# Tuning an antibody against a plant metallo-beta-lactamase domain protein

The target is a metallo-beta-lactamase domain-containing protein from flowering plants (Mesangiospermae), and the sequence here may be just one domain of it. The site lies mostly on beta strands, where aromatic and aliphatic side chains sit alongside polar and charged ones.

Target sequence: QVIPLPVWHGQGYRSLGFRFGDICYISDVSDIPDETYKLLEDCQLLILDALRPDRSSSTHFGLPRALEEVRKIKPKRTLFTG

Starting antibody Fv: VH: DVQLQQSGAELVRPGASVKLSCKASGYNFIIRPTHWVKQTPVHGLEWIGAILPLVNHNAYSQKFKGKATKTADKSSSTAYMELRSLTSEDSAVYYCTISNLIKQYLDYWGQGTLVTVSS VL: DIVMTQSPKSMSMSVGERVTLSCKASENVGDDLSWYQQKPEQSPKLLIYGASTRFTGVPDRFTGSGSATDFTLTLSSVQAEDLADYYCGQLDGLIMTFGAGTKLELK

Predicted starting complex, target first:
Amino acid sequence: QVIPLPVWHGQGYRSLGFRFGDICYISDVSDIPDETYKLLEDCQLLILDALRPDRSSSTHFGLPRALEEVRKIKPKRTLFTG
Amino acid sequence: DVQLQQSGAELVRPGASVKLSCKASGYNFIIRPTHWVKQTPVHGLEWIGAILPLVNHNAYSQKFKGKATKTADKSSSTAYMELRSLTSEDSAVYYCTISNLIKQYLDYWGQGTLVTVSS
Amino acid sequence: DIVMTQSPKSMSMSVGERVTLSCKASENVGDDLSWYQQKPEQSPKLLIYGASTRFTGVPDRFTGSGSATDFTLTLSSVQAEDLADYYCGQLDGLIMTFGAGTKLELK
Repeated sequence: QVIPLPVWHGQGYRSLGFRFGDICYISDVSDIPDETYKLLEDCQLLILDALRPDRSSSTHFGLPRALEEVRKIKPKRTLFTG
Repeated sequence: DVQLQQSGAELVRPGASVKLSCKASGYNFIIRPTHWVKQTPVHGLEWIGAILPLVNHNAYSQKFKGKATKTADKSSSTAYMELRSLTSEDSAVYYCTISNLIKQYLDYWGQGTLVTVSS
Repeated sequence: DIVMTQSPKSMSMSVGERVTLSCKASENVGDDLSWYQQKPEQSPKLLIYGASTRFTGVPDRFTGSGSATDFTLTLSSVQAEDLADYYCGQLDGLIMTFGAGTKLELK
């Protein structure tokens, strides 16, 4: 079962992350809507794209914002990609 | 039923390359990393590297960078490992195995492929 | 790089004896330590994960313990079918490190 995770990818554009049971995969993300965090509850493994080491771009998280999201989502483990 | 079916034994000359395969079935190949492990009597189990097909993310043991190249074919659920510039030190049994990233273990192993490098 | 040190290298035992195998990590690995059994001519099999949790089908004579850097695998009464090589391993994300193994053989 795959659960879509609505996210923003730049101004006015939507993208999808995907949840596979206890695994959440989010790429191509500039912001996460408040309602999407409900779908991220009890995430055990978060695979999160961090495009830049120092800052976010208008369409993608950088590492500092990605770490902020990890603190909010509180997965057991995180794998950063990008 | 989870299965990892590895390609057959190889007898190769020094300097050649060999490409090993590991065909997966019975699980979601895309979200589980496939690992490659070398085994010799002298060194026991040595980790070579892993690939997570979902994001095409590769990790390599420093020892095996430049020696091994891993790929994955999502459509056939098959992982590959190519060993280049073979020497007698590359003679070994090579396993593929899969990990559970949440629980941090290797729970299913292929049957192994024997590679023999001889003059 | 994490180094996993197993001891002893080998051990000769009689059936029925109690066996304790050691695995030490060069850094704190929490409880992310697993044990693998490899019988002759076979692939490795997972025995213990999370330092102390038995994998499905593993007999309860196998007990894992420890945390952080010092781990043990105990067989309360060795059986003939337990004669094998035993490896500890630490998986951190995608990065796996094995110990050198302990060979358990019949006296």

Numbering runs sequentially along each chain shown, and antibody residues are labelled heavy or light. Every structure and every effect on binding below comes from a computer model's assessment of the interface, not from measurement.

At the start, heavy I31, L54 and V55 cover a patch formed by target F20, Y25 and T81. In CDR-H3, heavy L101 meets target L45, heavy I102 lies against target D22 and Q44, and heavy Q104 touches target R77, which also forms a salt bridge with light D32. Each round makes substitutions in the template, the best design so far.

## Round 1: heavy I102P

Heavy I102P is predicted to diminish binding. The isoleucine rests against target loop residues D22 and Q44, whereas the proline variant cannot be placed reliably on the target. Proline shortens the side chain's reach and restricts the backbone, either of which could unsettle CDR-H3.

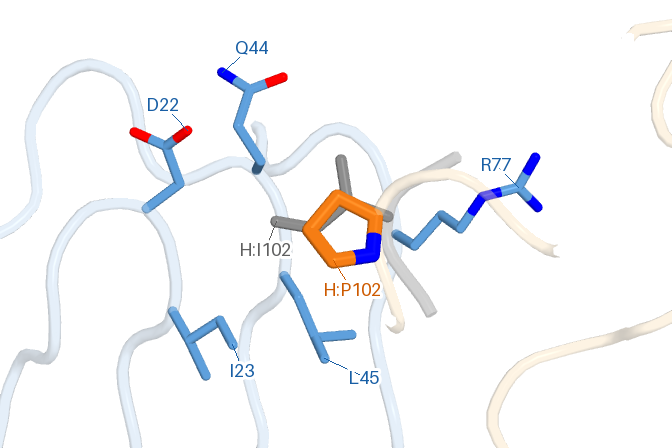
Heavy I102P near target D22, Q44 and R77, with the old side chain gray, the new one orange and target residues blue. Throughout, dashed lines are the polar contacts of just the one model drawn; the description keeps to bonds found in a majority of the models.

## Round 2: heavy I102W

With heavy I102W, the antibody is predicted to bind worse. The fit against target D22 and Q44 gives way to an uncertain binding mode. Tryptophan is also hydrophobic, so the trouble may be its broad, rigid ring.

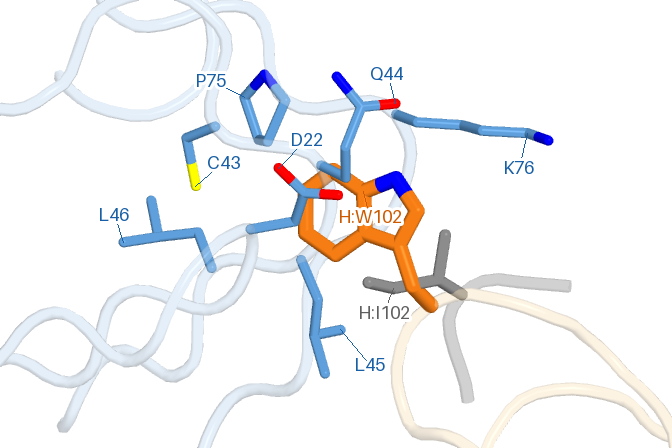
Heavy I102W, overlaid on the template's pose, near target D22, Q44 and L45.

## Round 3: light L91N

Light L91N, in CDR-L3, is predicted to diminish binding. The leucine has no steady contact with the target, yet the variant lacks a dependable pose. The contacts do not explain this, though the leucine might support neighbouring loops.

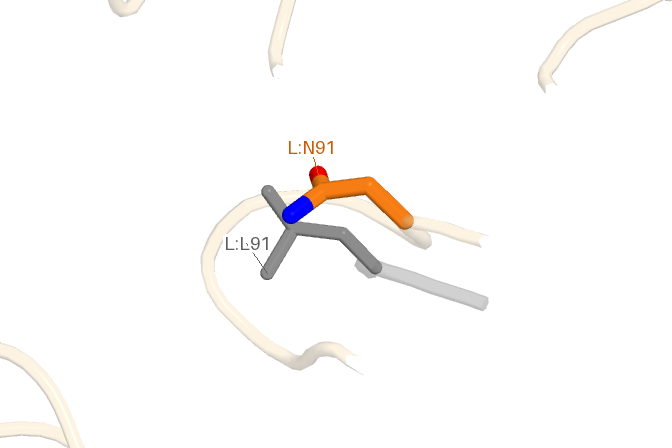
Light L91N, with no target residue close enough to draw.

## Round 4: heavy V55L

The heavy V55L variant is predicted to bind worse. This CDR-H2 valine sits against target Y25 and T81, and with leucine the antibody's placement becomes doubtful. Since the chemistry is so similar, the extra length may be more than this spot accepts.

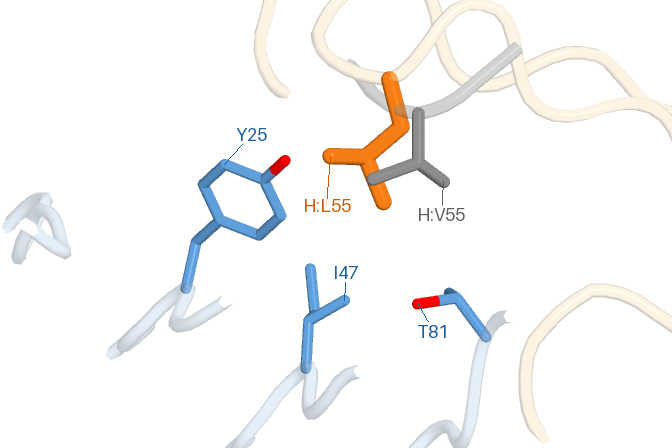
Heavy V55L beside target Y25, I47 and T81.

## Round 5: heavy L54F + heavy I102T + light D32E

Together, heavy L54F + heavy I102T + light D32E are predicted to diminish binding. The original residues engage the target's F20 and Y25 rings, its D22 and Q44 loop residues, and its R77, respectively. No convincing complex emerges, and the effects of an added ring, a polar threonine and a longer acid cannot be separated.

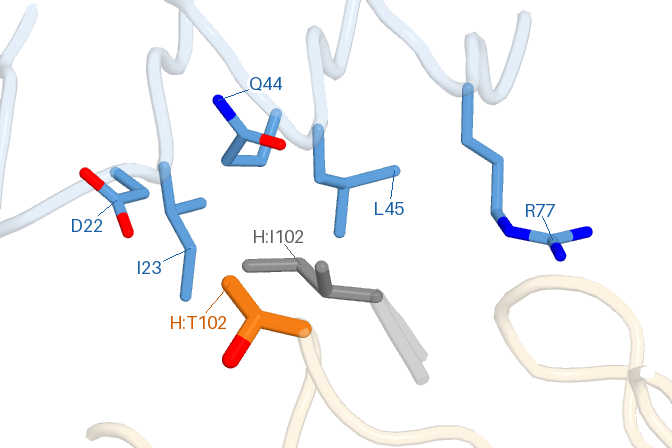
Heavy I102T near target D22, I23 and Q44.

## Round 6: light D32K

Light D32K is predicted to make the antibody bind worse. The CDR-L1 aspartate pairs with target R77, while the lysine variant has no trustworthy pose. Reversing the charge probably turns attraction into repulsion.

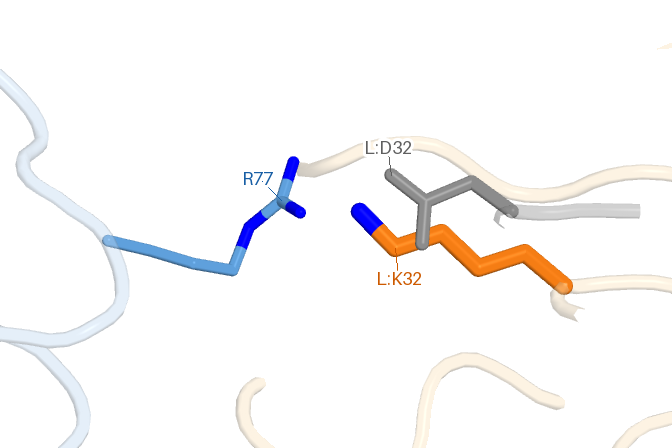
Light D32K beside target R77.

## Round 7: heavy I31V + heavy V55Y + heavy L101W

The combination heavy I31V + heavy V55Y + heavy L101W is predicted to diminish binding. It trims the side chain on target F20 and puts large rings where smaller groups meet target Y25, T81 and L45. The binding mode becomes unclear. Crowding is plausible, but no single substitution can take the blame.

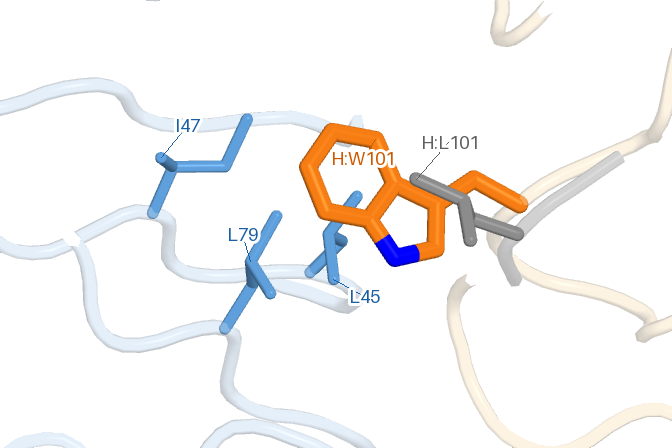
Heavy L101W, overlaid on the template's pose, near target L45, I47 and L79.

## Round 8: heavy I31W

Heavy I31W is predicted to leave binding about the same, so it is not kept. In CDR-H1, isoleucine touches target F20, while tryptophan also reaches target F18, R19, I23 and Y25. Heavy N28 gains contact with target F20 as heavy L54 loses it. The wider footprint may rearrange packing without improving it.

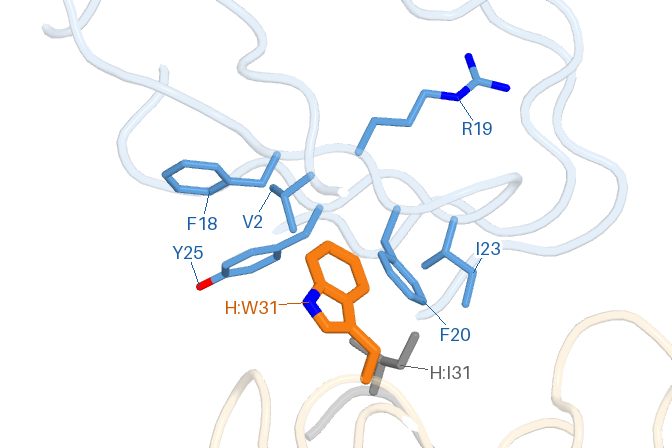
Heavy I31W among target F18, R19, F20, I23 and Y25.

## Round 9: heavy I31D + heavy L54I + heavy I102Y

With heavy I31D + heavy L54I + heavy I102Y, the design is predicted to bind worse. No reliable arrangement replaces the packing on target F20, Y25, D22 and Q44. A charge beside nonpolar target F20 could be costly, but so could the altered branching or the bulky tyrosine.

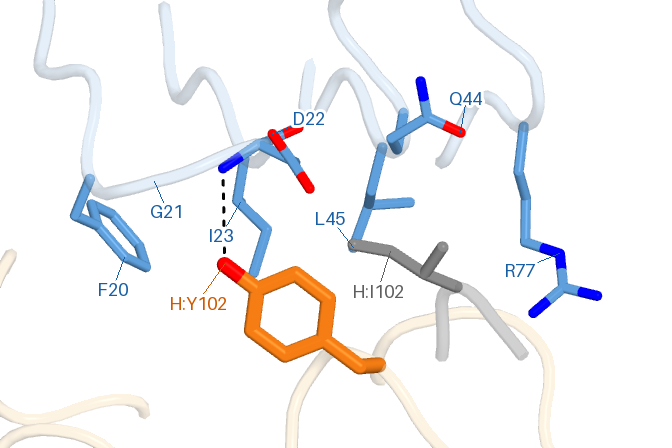
Heavy I102Y near target F20, D22 and Q44.

## Round 10: light D32E

Alone, light D32E is predicted to make little difference to binding. Glutamate preserves the salt bridge to target R77, suggesting that charge matters more than length here. The starting design remains the template.

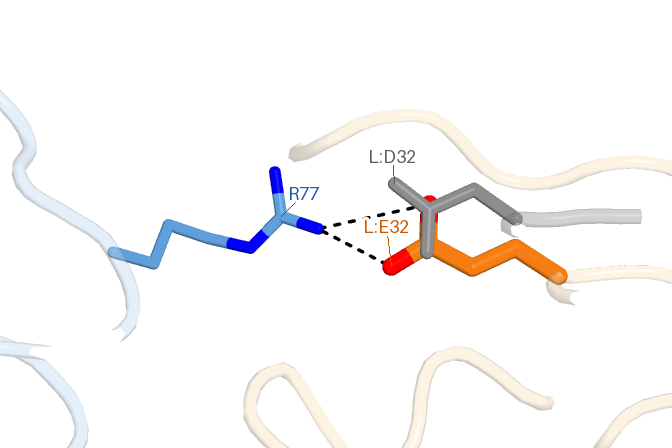
Light D32E beside target R77.

## Round 11: heavy V55A

Heavy V55A is predicted to boost binding, and it enters the template. Alanine keeps valine's contact with target Y25 but no longer touches target T81. Lost contact alone does not explain a gain, but given the leucine result, a smaller side chain may let CDR-H2 settle more comfortably against the strands.

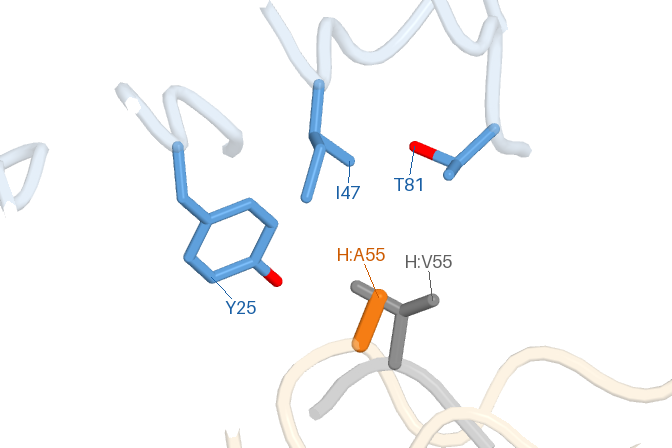
Heavy V55A beside target Y25, I47 and T81.

## Round 12: heavy H57W + heavy I102N + light D32Q

The variant carrying heavy H57W + heavy I102N + light D32Q is predicted to bind far worse. In the template, heavy H57 lies on target L79 and T81. Heavy I102 touches target D22 and Q44 and makes a backbone hydrogen bond to target R77, the partner of light D32. The variant has no credible pose, perhaps because added bulk, added polarity and lost charge disturb these spots at once.

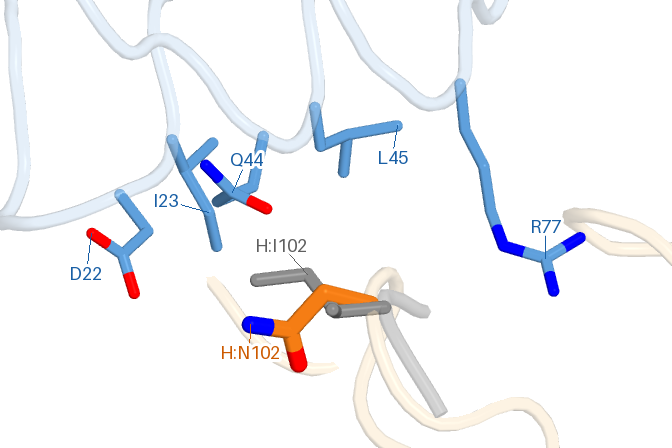
Heavy I102N, overlaid on the template's pose, near target D22, Q44 and R77.

## Round 13: light G93L

With light G93L, the antibody is predicted to bind better, and the substitution is kept. Glycine makes no lasting contact, whereas leucine extends from CDR-L3 onto target L45 and L79. Heavy L101 also picks up target I23. The new hydrophobic packing seems to outweigh heavy I102 losing its contact with target Q44 and its hydrogen bond to target R77.

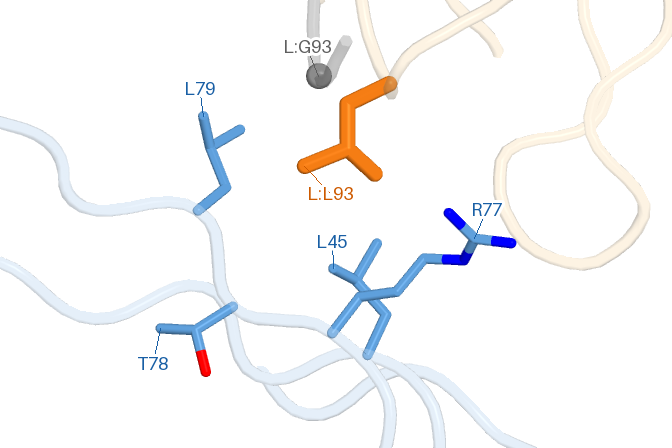
Light G93L near target L45, R77 and L79.

## Round 14: heavy N28L

Predicted binding is essentially unchanged by heavy N28L, and the template stands. Asparagine only grazes target F20, while leucine rests against it, as heavy I30 now does too. That ring may already be covered well enough that more CDR-H1 contact adds little.

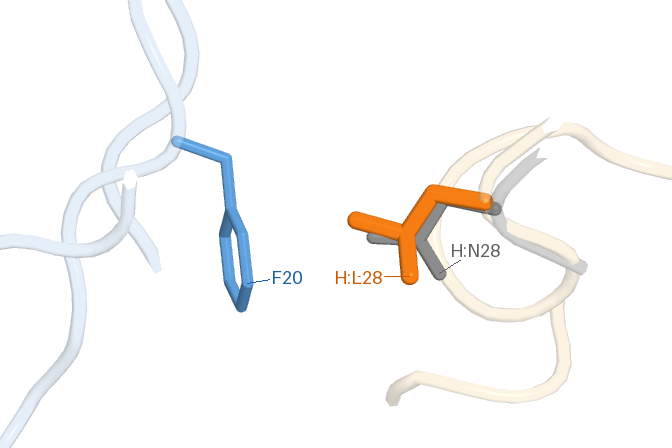
Heavy N28L beside target F20.

## Round 15: heavy P33G + heavy P53A + heavy L101M

Heavy P33G + heavy P53A + heavy L101M are predicted to boost binding, and all join the template. Methionine keeps leucine's contact with target L45 but not with target I23, which heavy I31 now reaches. Heavy I102 regains target Q44. Heavy positions 33 and 53 have no steady target contact before or after, although removing their prolines may let CDR-H1 and CDR-H2 adjust. The credit belongs to the set.

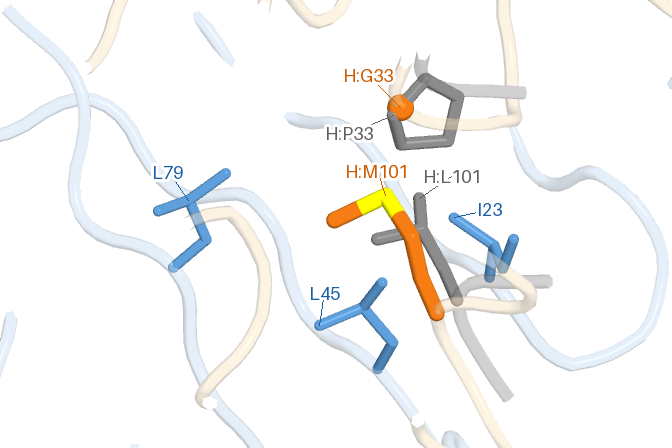
Heavy L101M and heavy P33G, with target I23, L45 and L79.

## Round 16: heavy A55D

Heavy A55D is predicted to diminish binding, so alanine stays. Aspartate touches target T81 as well as Y25, but heavy H57 loses target T81 and light L93 loses target L45. A larger, charged group may nudge the antibody away from better packing elsewhere.

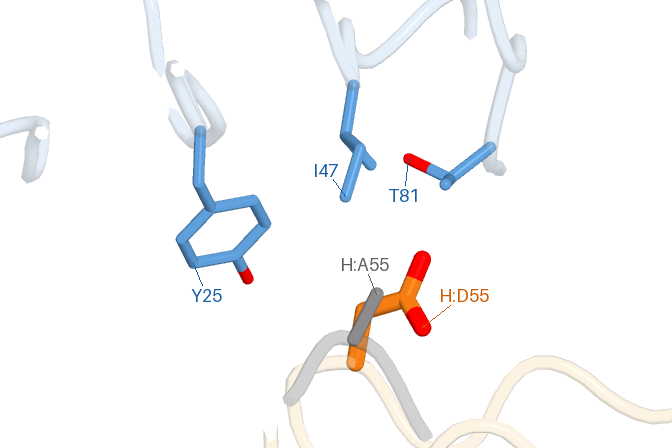
Heavy A55D beside target Y25, I47 and T81.

## The final design

The best design carries heavy P33G + heavy P53A + heavy V55A + heavy L101M + light G93L. It is predicted to bind far better than the start, with moderate confidence in the modelled interface.

Final sequence: VH: DVQLQQSGAELVRPGASVKLSCKASGYNFIIRGTHWVKQTPVHGLEWIGAILALANHNAYSQKFKGKATKTADKSSSTAYMELRSLTSEDSAVYYCTISNMIKQYLDYWGQGTLVTVSS VL: DIVMTQSPKSMSMSVGERVTLSCKASENVGDDLSWYQQKPEQSPKLLIYGASTRFTGVPDRFTGSGSATDFTLTLSSVQAEDLADYYCGQLDLLIMTFGAGTKLELK

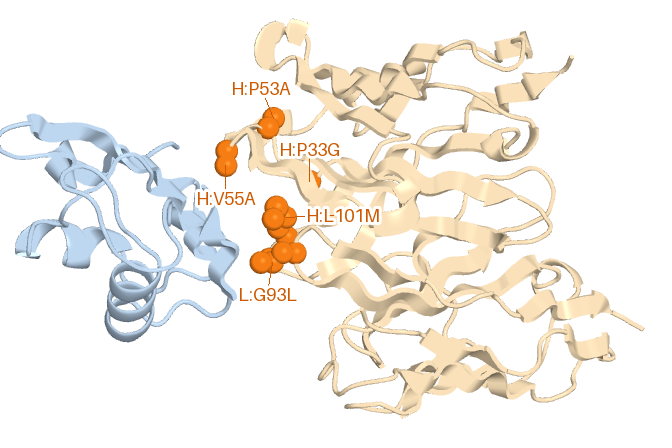
The whole final complex, with the target pale blue, the antibody pale orange and side chains that differ from the start as orange spheres.

## What this target wants

The predictions favor nonpolar cover across the target's strands. Heavy I30, I31 and L54 gather around target F20, heavy M101 and light L93 share target L45, and heavy H57 lies over target L79 and T81. Leucine at light 93 is predicted to help, whereas extra hydrophobic bulk near target F20 brings no clear gain.

Elsewhere they favor a small alanine at heavy 55 against target Y25, isoleucine at heavy 102 against target D22, I23 and Q44, and an acid of either length at light 32 to pair with target R77, which heavy Q104 also touches. Replacing the prolines at heavy 33 and 53 is supported only in combination with heavy L101M.

The predictions argue against larger or charged side chains at heavy 55, proline or tryptophan at heavy 102, a positive charge at light 32, and asparagine in place of light L91, even though that leucine makes no steady contact with the target.